Target: ProQ/FinO domain-containing protein from Methylobacterium

Target sequence: MIDAPITTPAPAIEPKAATVVAGRYEVSRAAELCALLRERPLVFPSAPGDAVRPLVLGILQALTPLARPETTPQQLRQAVRVYCLGLSYLLAQGRPVAWRYDLSGHPVEPVSAEHRGSARTRFKTVRAYRDRILAERRAAQLQPDRPAAAGKDVPADVDRQPA

Starting binder: NDEDDEPAIALALALFEESGDSDYDEKEFIAKFRAFLSKFFELEAAGKSEEEIEKALKKHGKDLGLSDKQYKIMLKAVKEWSSAANQ

Predicted starting complex, target first:
Amino acid sequence: MIDAPITTPAPAIEPKAATVVAGRYEVSRAAELCALLRERPLVFPSAPGDAVRPLVLGILQALTPLARPETTPQQLRQAVRVYCLGLSYLLAQGRPVAWRYDLSGHPVEPVSAEHRGSARTRFKTVRAYRDRILAERRAAQLQPDRPAAAGKDVPADVDRQPA
Amino acid sequence: NDEDDEPAIALALALFEESGDSDYDEKEFIAKFRAFLSKFFELEAAGKSEEEIEKALKKHGKDLGLSDKQYKIMLKAVKEWSSAANQ
């Protein structure tokens, strides 16, 4: 019997970094979205560390039958927009190999090269602006004569996850 | 929620910077874009059609003192942001 190669290549070199996981921001936005629904779809992260999974094309049409009677179409549309433009969602969608998942959490099709590229561009744009805003708020809080900022809050560190 | 608007603002600023216009008041641009975006939400919640929304945003842009270039860029940013659920 001929032996297979002794060493199997290690899986992803960055197991946690290669899989985009939800932080507090993604869990919070997913919870807000799911609060508009009668049942929680499995595709959404429920706790920090759960995978962030790109959503099927037509996600609004898929979610509409699950909407609570008091949920307006605009509320649902807005909640989905906020979730899909989150930094971790964009990172997950822009990976070299990325899949779209149905509401049950099953992969259904690859994210197209065009949409992966768009996600990476949006990620850079949104991240650069957020980093700039955080730096500006930090600098303003160190100057006594600065225009008053509402509190000293820093946006949730959803996209800062320790390795 | 101001954090929810940050991606839209980032997109609008990026589009405006790509246009090559570097002689503008960024704080004023952002303030006008927040008002523009707020009007979009109001119209969408009222159930207006896309055509009705675009016409109302054009009028609102004039009320905000947007140049034609600023209006086109802000409208493009709103459309890109609003379509995120479809991508």
């Amino acid at each position: 019997m001929i032996d297979a190669p002794i060493t199997t290549p290690a899986p992803a070199i960055e197991p946690k970094a290669a899989t985009v996981v939800a932080g507090r921001y993604e869990v919070s936005r997913a919870a807000e979205l799911c609060a508009l629904l009668r049942e929680r779809p499995l595709v959404f992260p429920s706790a920090p560390g759960d995978a962030v999974r790109p959503l099927v094309l037509g996600i609004l049409q898929a979610l509409t039958p699950l909407a609570r009677p008091e949920t307006t179409p605009q509320q649902l549309r807005q909640a989905v927009r906020v979730y899909c433009l989150g930094l971790s969602y964009l990172l997950a969608q822009g990976r070299p190999v990325a899949w779209r998942y149905d509401l049950s959490g099953h992969p259904v099709e690859p994210v197209s090269a065009e949409h992966r590229g768009s996600a990476r561009t949006r990620f850079k744009t949104v991240r650069a602006y957020r980093d700039r805003i955080l730096a500006e708020r930090r600098a303003a809080q160190l100057q006594p004569d600065r225009p008053a900022a509402a509190g000293k809050d820093v946006p949730a560190d959803v996209d800062r996850q320790p390795a | 929620n101001d954090e929810d608007d940050e991606p839209a603002i980032a997109l609008a600023l990026a589009l405006f910077e790509e246009s090559g216009d570097s002689d503008y008041d960024e704080k004023e641009f952002i303030a006008k874009f927040r008002a523009f975006l707020s009007k979009f939400f109001e119209l969408e919640a009222a159930g207006k059609s896309e055509e009705e929304i675009e016409k109302a945003l054009k009028k609102h842009g004039k009320d905000l003192g947007l140049s034609d270039k600023q209006y086109k860029i802000m409208l493009k940013a709103v459309k890109e942001w609003s379509s995120a659920a479809n991508q």

All structures and binding outcomes here are predicted by computation, not measured.

## Round 1

Binder P7 touches target L85 and V126, E26 pairs with target R132, A85 meets target L60 and V80, and Q87 hydrogen-bonds to target Q93, R100 and R122. What follows from P7->A, E26->R, A85->Y and Q87->R?

Prediction: The variant is a far poorer predicted binder, with no reliable placement. Crowding by tyrosine or added positive charge could be responsible. The starting design remains the incumbent.

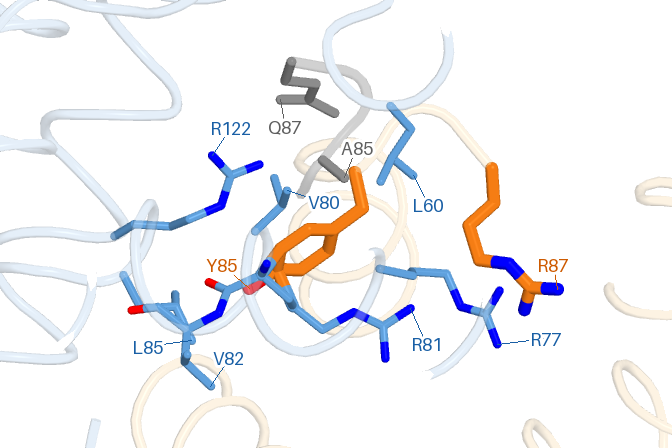
A85->Y and Q87->R near target L60, V80 and R122, with old side chains gray, new ones orange and target residues blue. Dashes in these pictures mark polar contacts in a single prediction; the discussion ignores those that don't recur across predictions.

## Round 2

Binder E6 contacts target Y129, R130 and R137, and F40 lies against target R81. How do E6->M and F40->N fare with E26->I and Q87->R?

Prediction: Predicted affinity is about level, so the incumbent stays. M6 still touches target Y129 and R130, while I26 and N40 lose contact. Binder E17 picks up target R132 and R87 hydrogen-bonds to target S118, perhaps offsetting the losses.

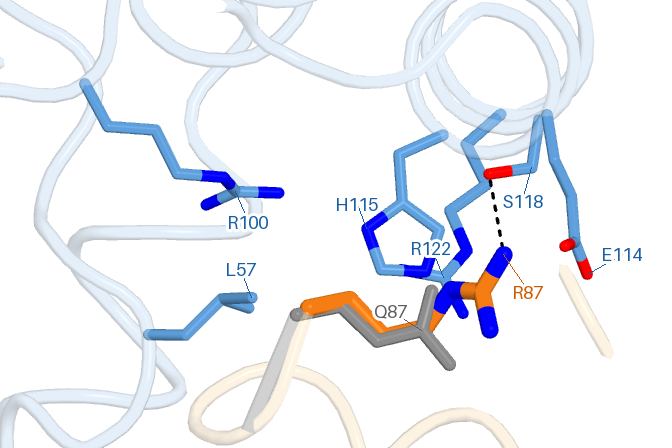
Q87->R near target H115, S118 and R122.

## Round 3

Binder E44 forms salt bridges with target R77 and R81, W81 rests against target Q78, R81 and L85, and D5 and S22 make no lasting contact. What about D5->N, S22->K, E44->D and W81->F?

Prediction: This comes out ahead and becomes the incumbent. D44 keeps the salt bridges and adds a backbone hydrogen bond with target R77, while F81 keeps tryptophan's partners. Smaller side chains of similar chemistry may fit better, though no mutation is isolated.

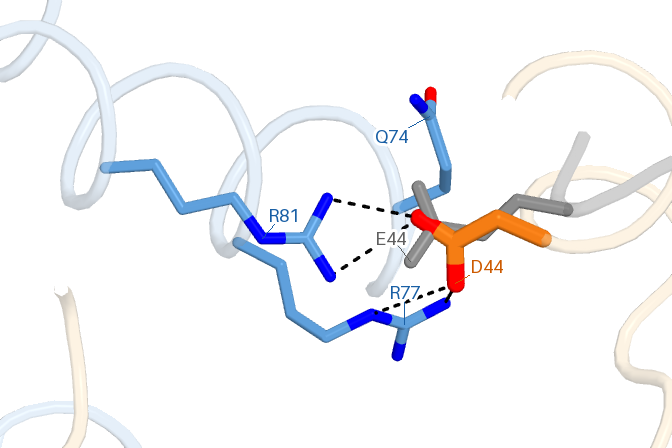
E44->D beside target Q74, R77 and R81.

## Round 4

Binder E6 and A10 touch target Y129, A10 also meets target T125 and V126, D44 pairs with target arginines, and K27 has no partner. What do E6->Q, A10->I, K27->A and D44->A do?

Prediction: Predicted affinity is much lower, and no dependable pose emerges. Isoleucine may overfill alanine's space, and A44 cannot form salt bridges.

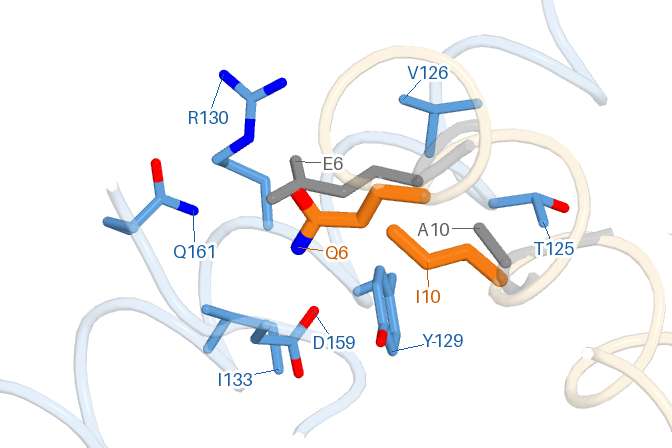
A10->I and E6->Q, overlaid on the incumbent's pose, near target V126 and Y129.

## Round 5

On the binder's second helix, F41 leans on target Q78. What does F41->H do alone?

Prediction: It gives a better predicted binder and is carried forward. H41 only grazes target Q74 and Q78, while binder S82 gains a hydrogen bond to target R81. A more polar ring may suit these glutamines.

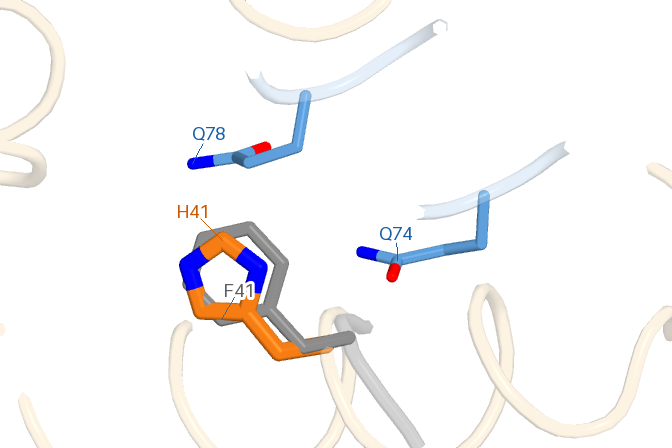
F41->H beside target Q74 and Q78.

## Round 6

Binder E26 and E80 pair with target R132 and R122 respectively, F40 touches target R81, and N86 brushes target L57. How do E26->S, F40->Y, E80->V and N86->V fare?

Prediction: They come out far behind. S26 and Y40 make hydrogen bonds, but the salt bridges at 26 and 80 vanish and binder Q87 loses its bond to target H115. Weaker attachment around target R122 may contribute.

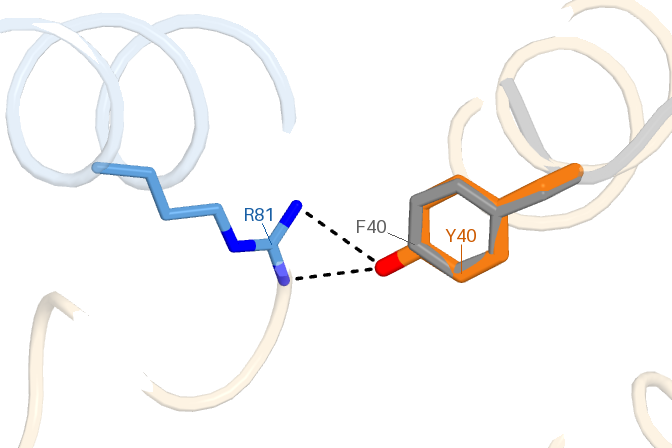
F40->Y beside target R81.

## Round 7

In the binder's last helix, E80 pairs with target R122, and F81 and A84 touch target L85. In the first, E6 meets target Y129. What follows from E6->D, E80->R, F81->P and A84->S?

Prediction: The result is a much poorer predicted binder, without a trustworthy pose. Proline probably disrupts the helix, and R80 may repel target R122.

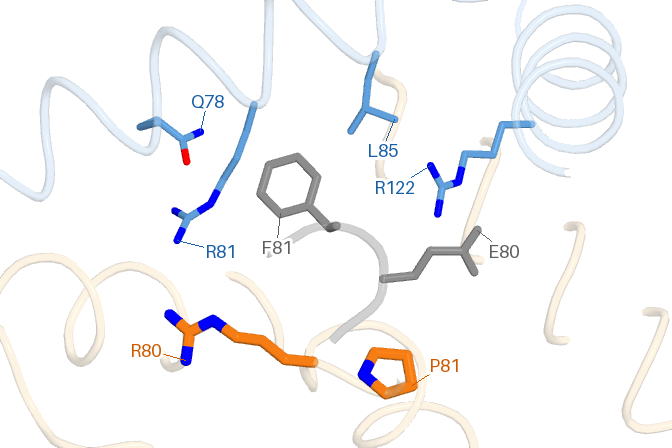
F81->P and E80->R, overlaid on the incumbent's pose, near target R81, L85 and R122.

## Round 8

Binder E17 skims target R132, which pairs with E26. What happens with E17->D and E26->K, plus E80->I and F81->N in the last helix?

Prediction: Predicted affinity is lower. D17 gains a salt bridge to target R132, but N81 retains only target L85. The pose shifts, and binder E6, I9 and A10 leave target Y129. Losing the aromatic ring may loosen the fit.

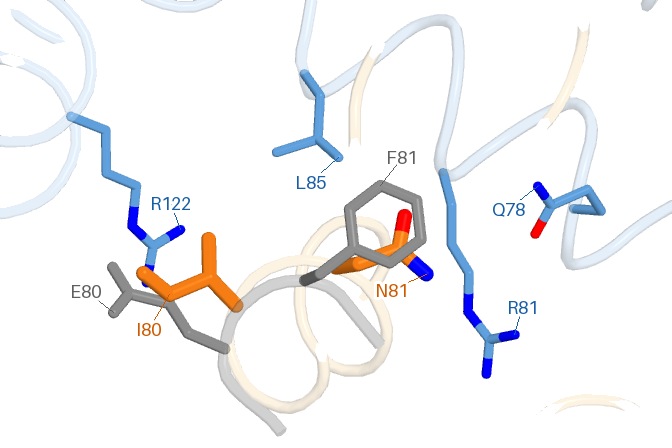
F81->N and E80->I near target Q78, L85 and R122.

## Round 9

Binder I9, in the first helix, sits against target Y129. What does I9->A do?

Prediction: This single mutation comes out far behind. A9 still reaches the tyrosine, but binder E6 no longer does, and contacts with target V82 and H115 disappear. Isoleucine's hydrophobic bulk probably steadies the helix against the ring.

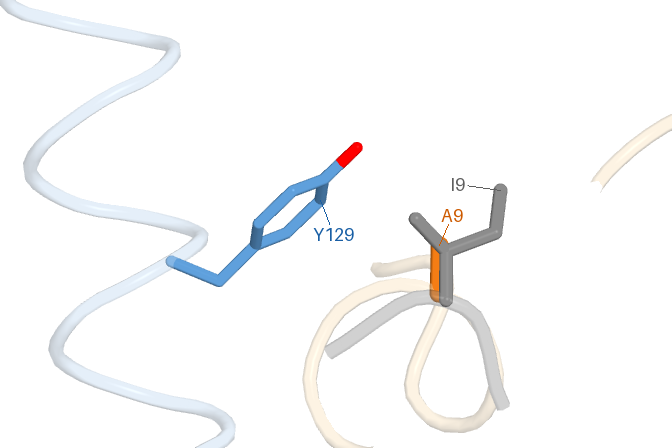
I9->A beside target Y129.

## Round 10

Binder E3 touches target K152, L13 meets target Y129, and F81 and S82 contact target R81. How do E3->M, L13->I, F81->Y and S82->Q fare?

Prediction: Predicted affinity is much lower. I13 and Y81 keep their partners, and Y81 adds a hydrogen bond to target Q78. Q82 retains only the backbone bond, and binder Q87 loses target H115 and R122. These changes do not clearly explain so large a drop.

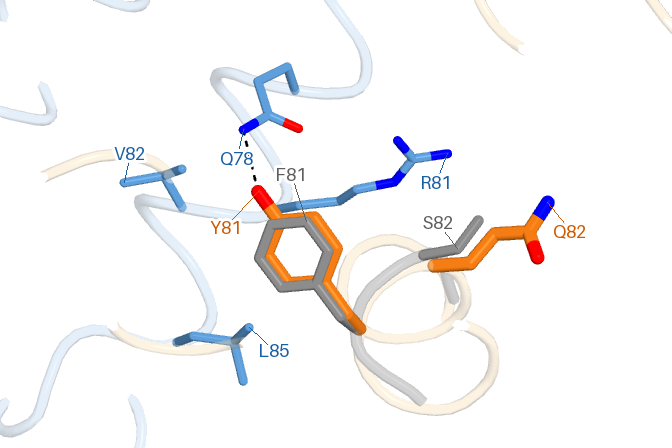
F81->Y and S82->Q near target Q78, R81 and L85.

## Round 11

Binder S82 hydrogen-bonds to target R81 through both backbone and side chain. What does S82->A change?

Prediction: It comes out about even and is not adopted. The backbone bond survives, suggesting that the hydroxyl adds little.

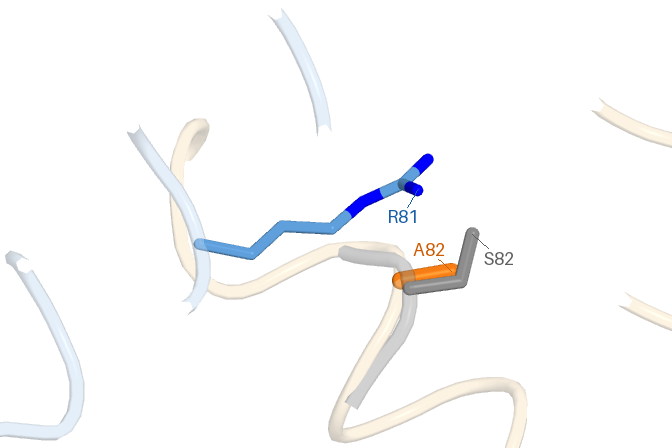
S82->A beside target R81.

## Round 12

Binder S38, in the second helix, makes no lasting target contact. What about S38->A?

Prediction: Predicted affinity is essentially unchanged, and the incumbent stands. Alanine makes no contact either, which probably explains the indifference.

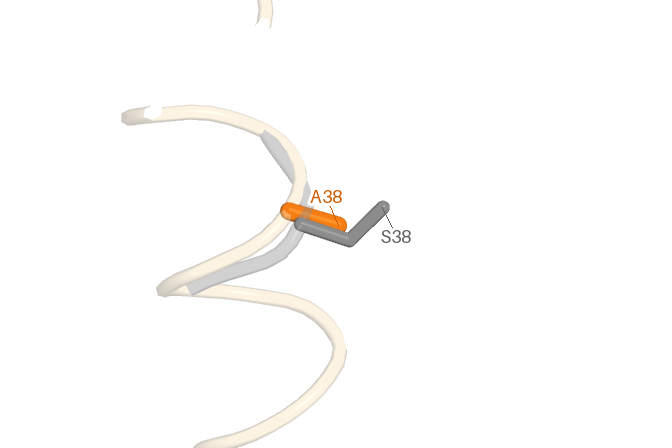
S38->A, with no target residue close enough to draw.

## Round 13

Binder L11 grazes target R122 and T125, E17 skims target R132, F40 touches target R81, and A85 meets target L60 and V80. What follows from L11->Y, E17->Y, F40->L and A85->K?

Prediction: The variant falls far behind, with no credible placement. As in round 1, a large residue replaces A85, hinting that this hydrophobic spot has little room, although other mutations accompany it both times.

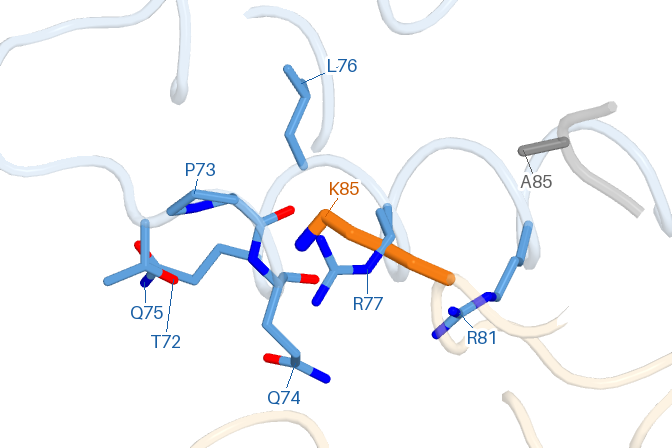
A85->K, overlaid on the incumbent's pose, near target L76, R77 and R81.

## Round 14

Binder D4, E26 and D44 pair with target arginines, and F81 touches target Q78, R81 and L85. How do D4->N, E26->K, D44->T and F81->Y fare?

Prediction: They make a far poorer predicted binder. K26 pairs with target E136 and Y81 hydrogen-bonds to target Q78, but salt bridges to target R29, R77, R81 and R132 are lost. Removing so much negative charge probably hurts against this basic surface.

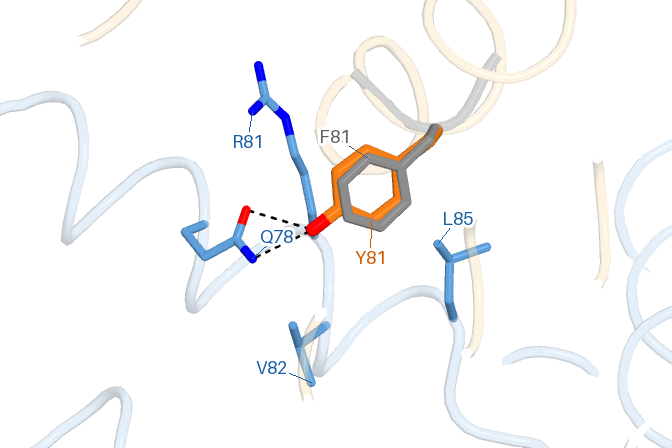
F81->Y near target Q78, R81 and L85.

## Round 15

Binder L11 lightly contacts target R122 and T125, S82 bonds to target R81, and E18 and Y24 have no partners. What do L11->F, E18->A, Y24->I and S82->A do?

Prediction: Predicted affinity is higher, making this the incumbent. F11 nestles against target L85, R122 and V126, while binder E3 and D4 gain target Y25. The ring filling a largely hydrophobic patch is a plausible cause, though it is not tested alone.

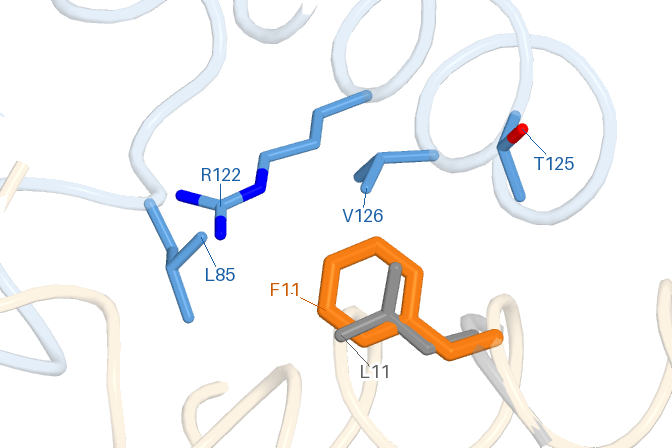
L11->F among target L85, R122, T125 and V126.

## Round 16

Binder E26 forms a salt bridge with target R132. What does E26->K do alone?

Prediction: It comes out roughly level and is not kept. K26 sits near the like-charged target R132 but pairs with target E136, apparently trading one salt bridge for another.

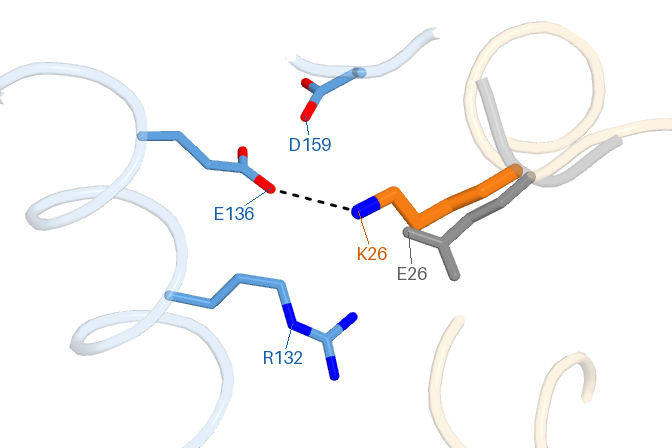
E26->K near target R132, E136 and D159.

## What the target wants

The best design combines the mutations of rounds 3, 5 and 15. It is a far better predicted binder than the start, with a confidently modelled interface.

Final binder: NDEDNEPAIAFALALFEASGDKDIDEKEFIAKFRAFLSKFHELDAAGKSEEEIEKALKKHGKDLGLSDKQYKIMLKAVKEFASAANQ

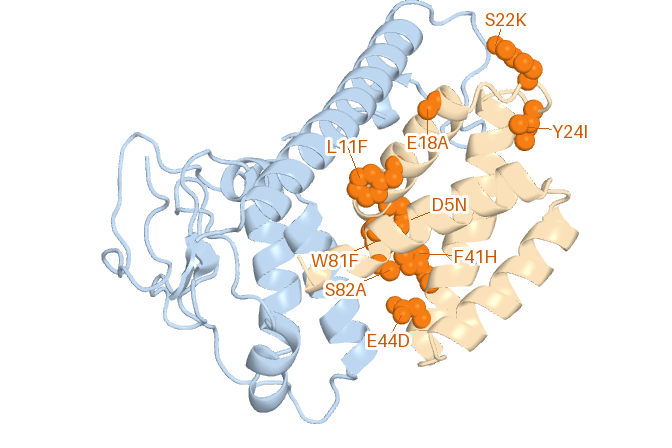
The final complex, with the target pale blue, the binder pale orange and side chains that differ from the start as orange spheres.

The predictions favor a hydrophobic first helix covering target L85, V126 and Y129 with binder P7, I9, A10, F11 and L13. Bulk at 9 has direct support. In the last helix, they favor phenylalanine at 81 and small residues at 84 and 85, while Q87 supplies hydrogen bonds.

Around this core, they favor acidic binder residues: E3 and D4 for target R29, D44 for target R77 and R81, and E80 for target R122. Histidine outperforms phenylalanine at binder position 41, while 26, 38 and 82 tolerate the single mutations tried.

The predictions argue against shrinking binder I9. More tentatively, because these mutations come in groups, they disfavor enlarging binder A10 or A85, placing proline or polar groups at 81, and removing the acids at 44 and 80.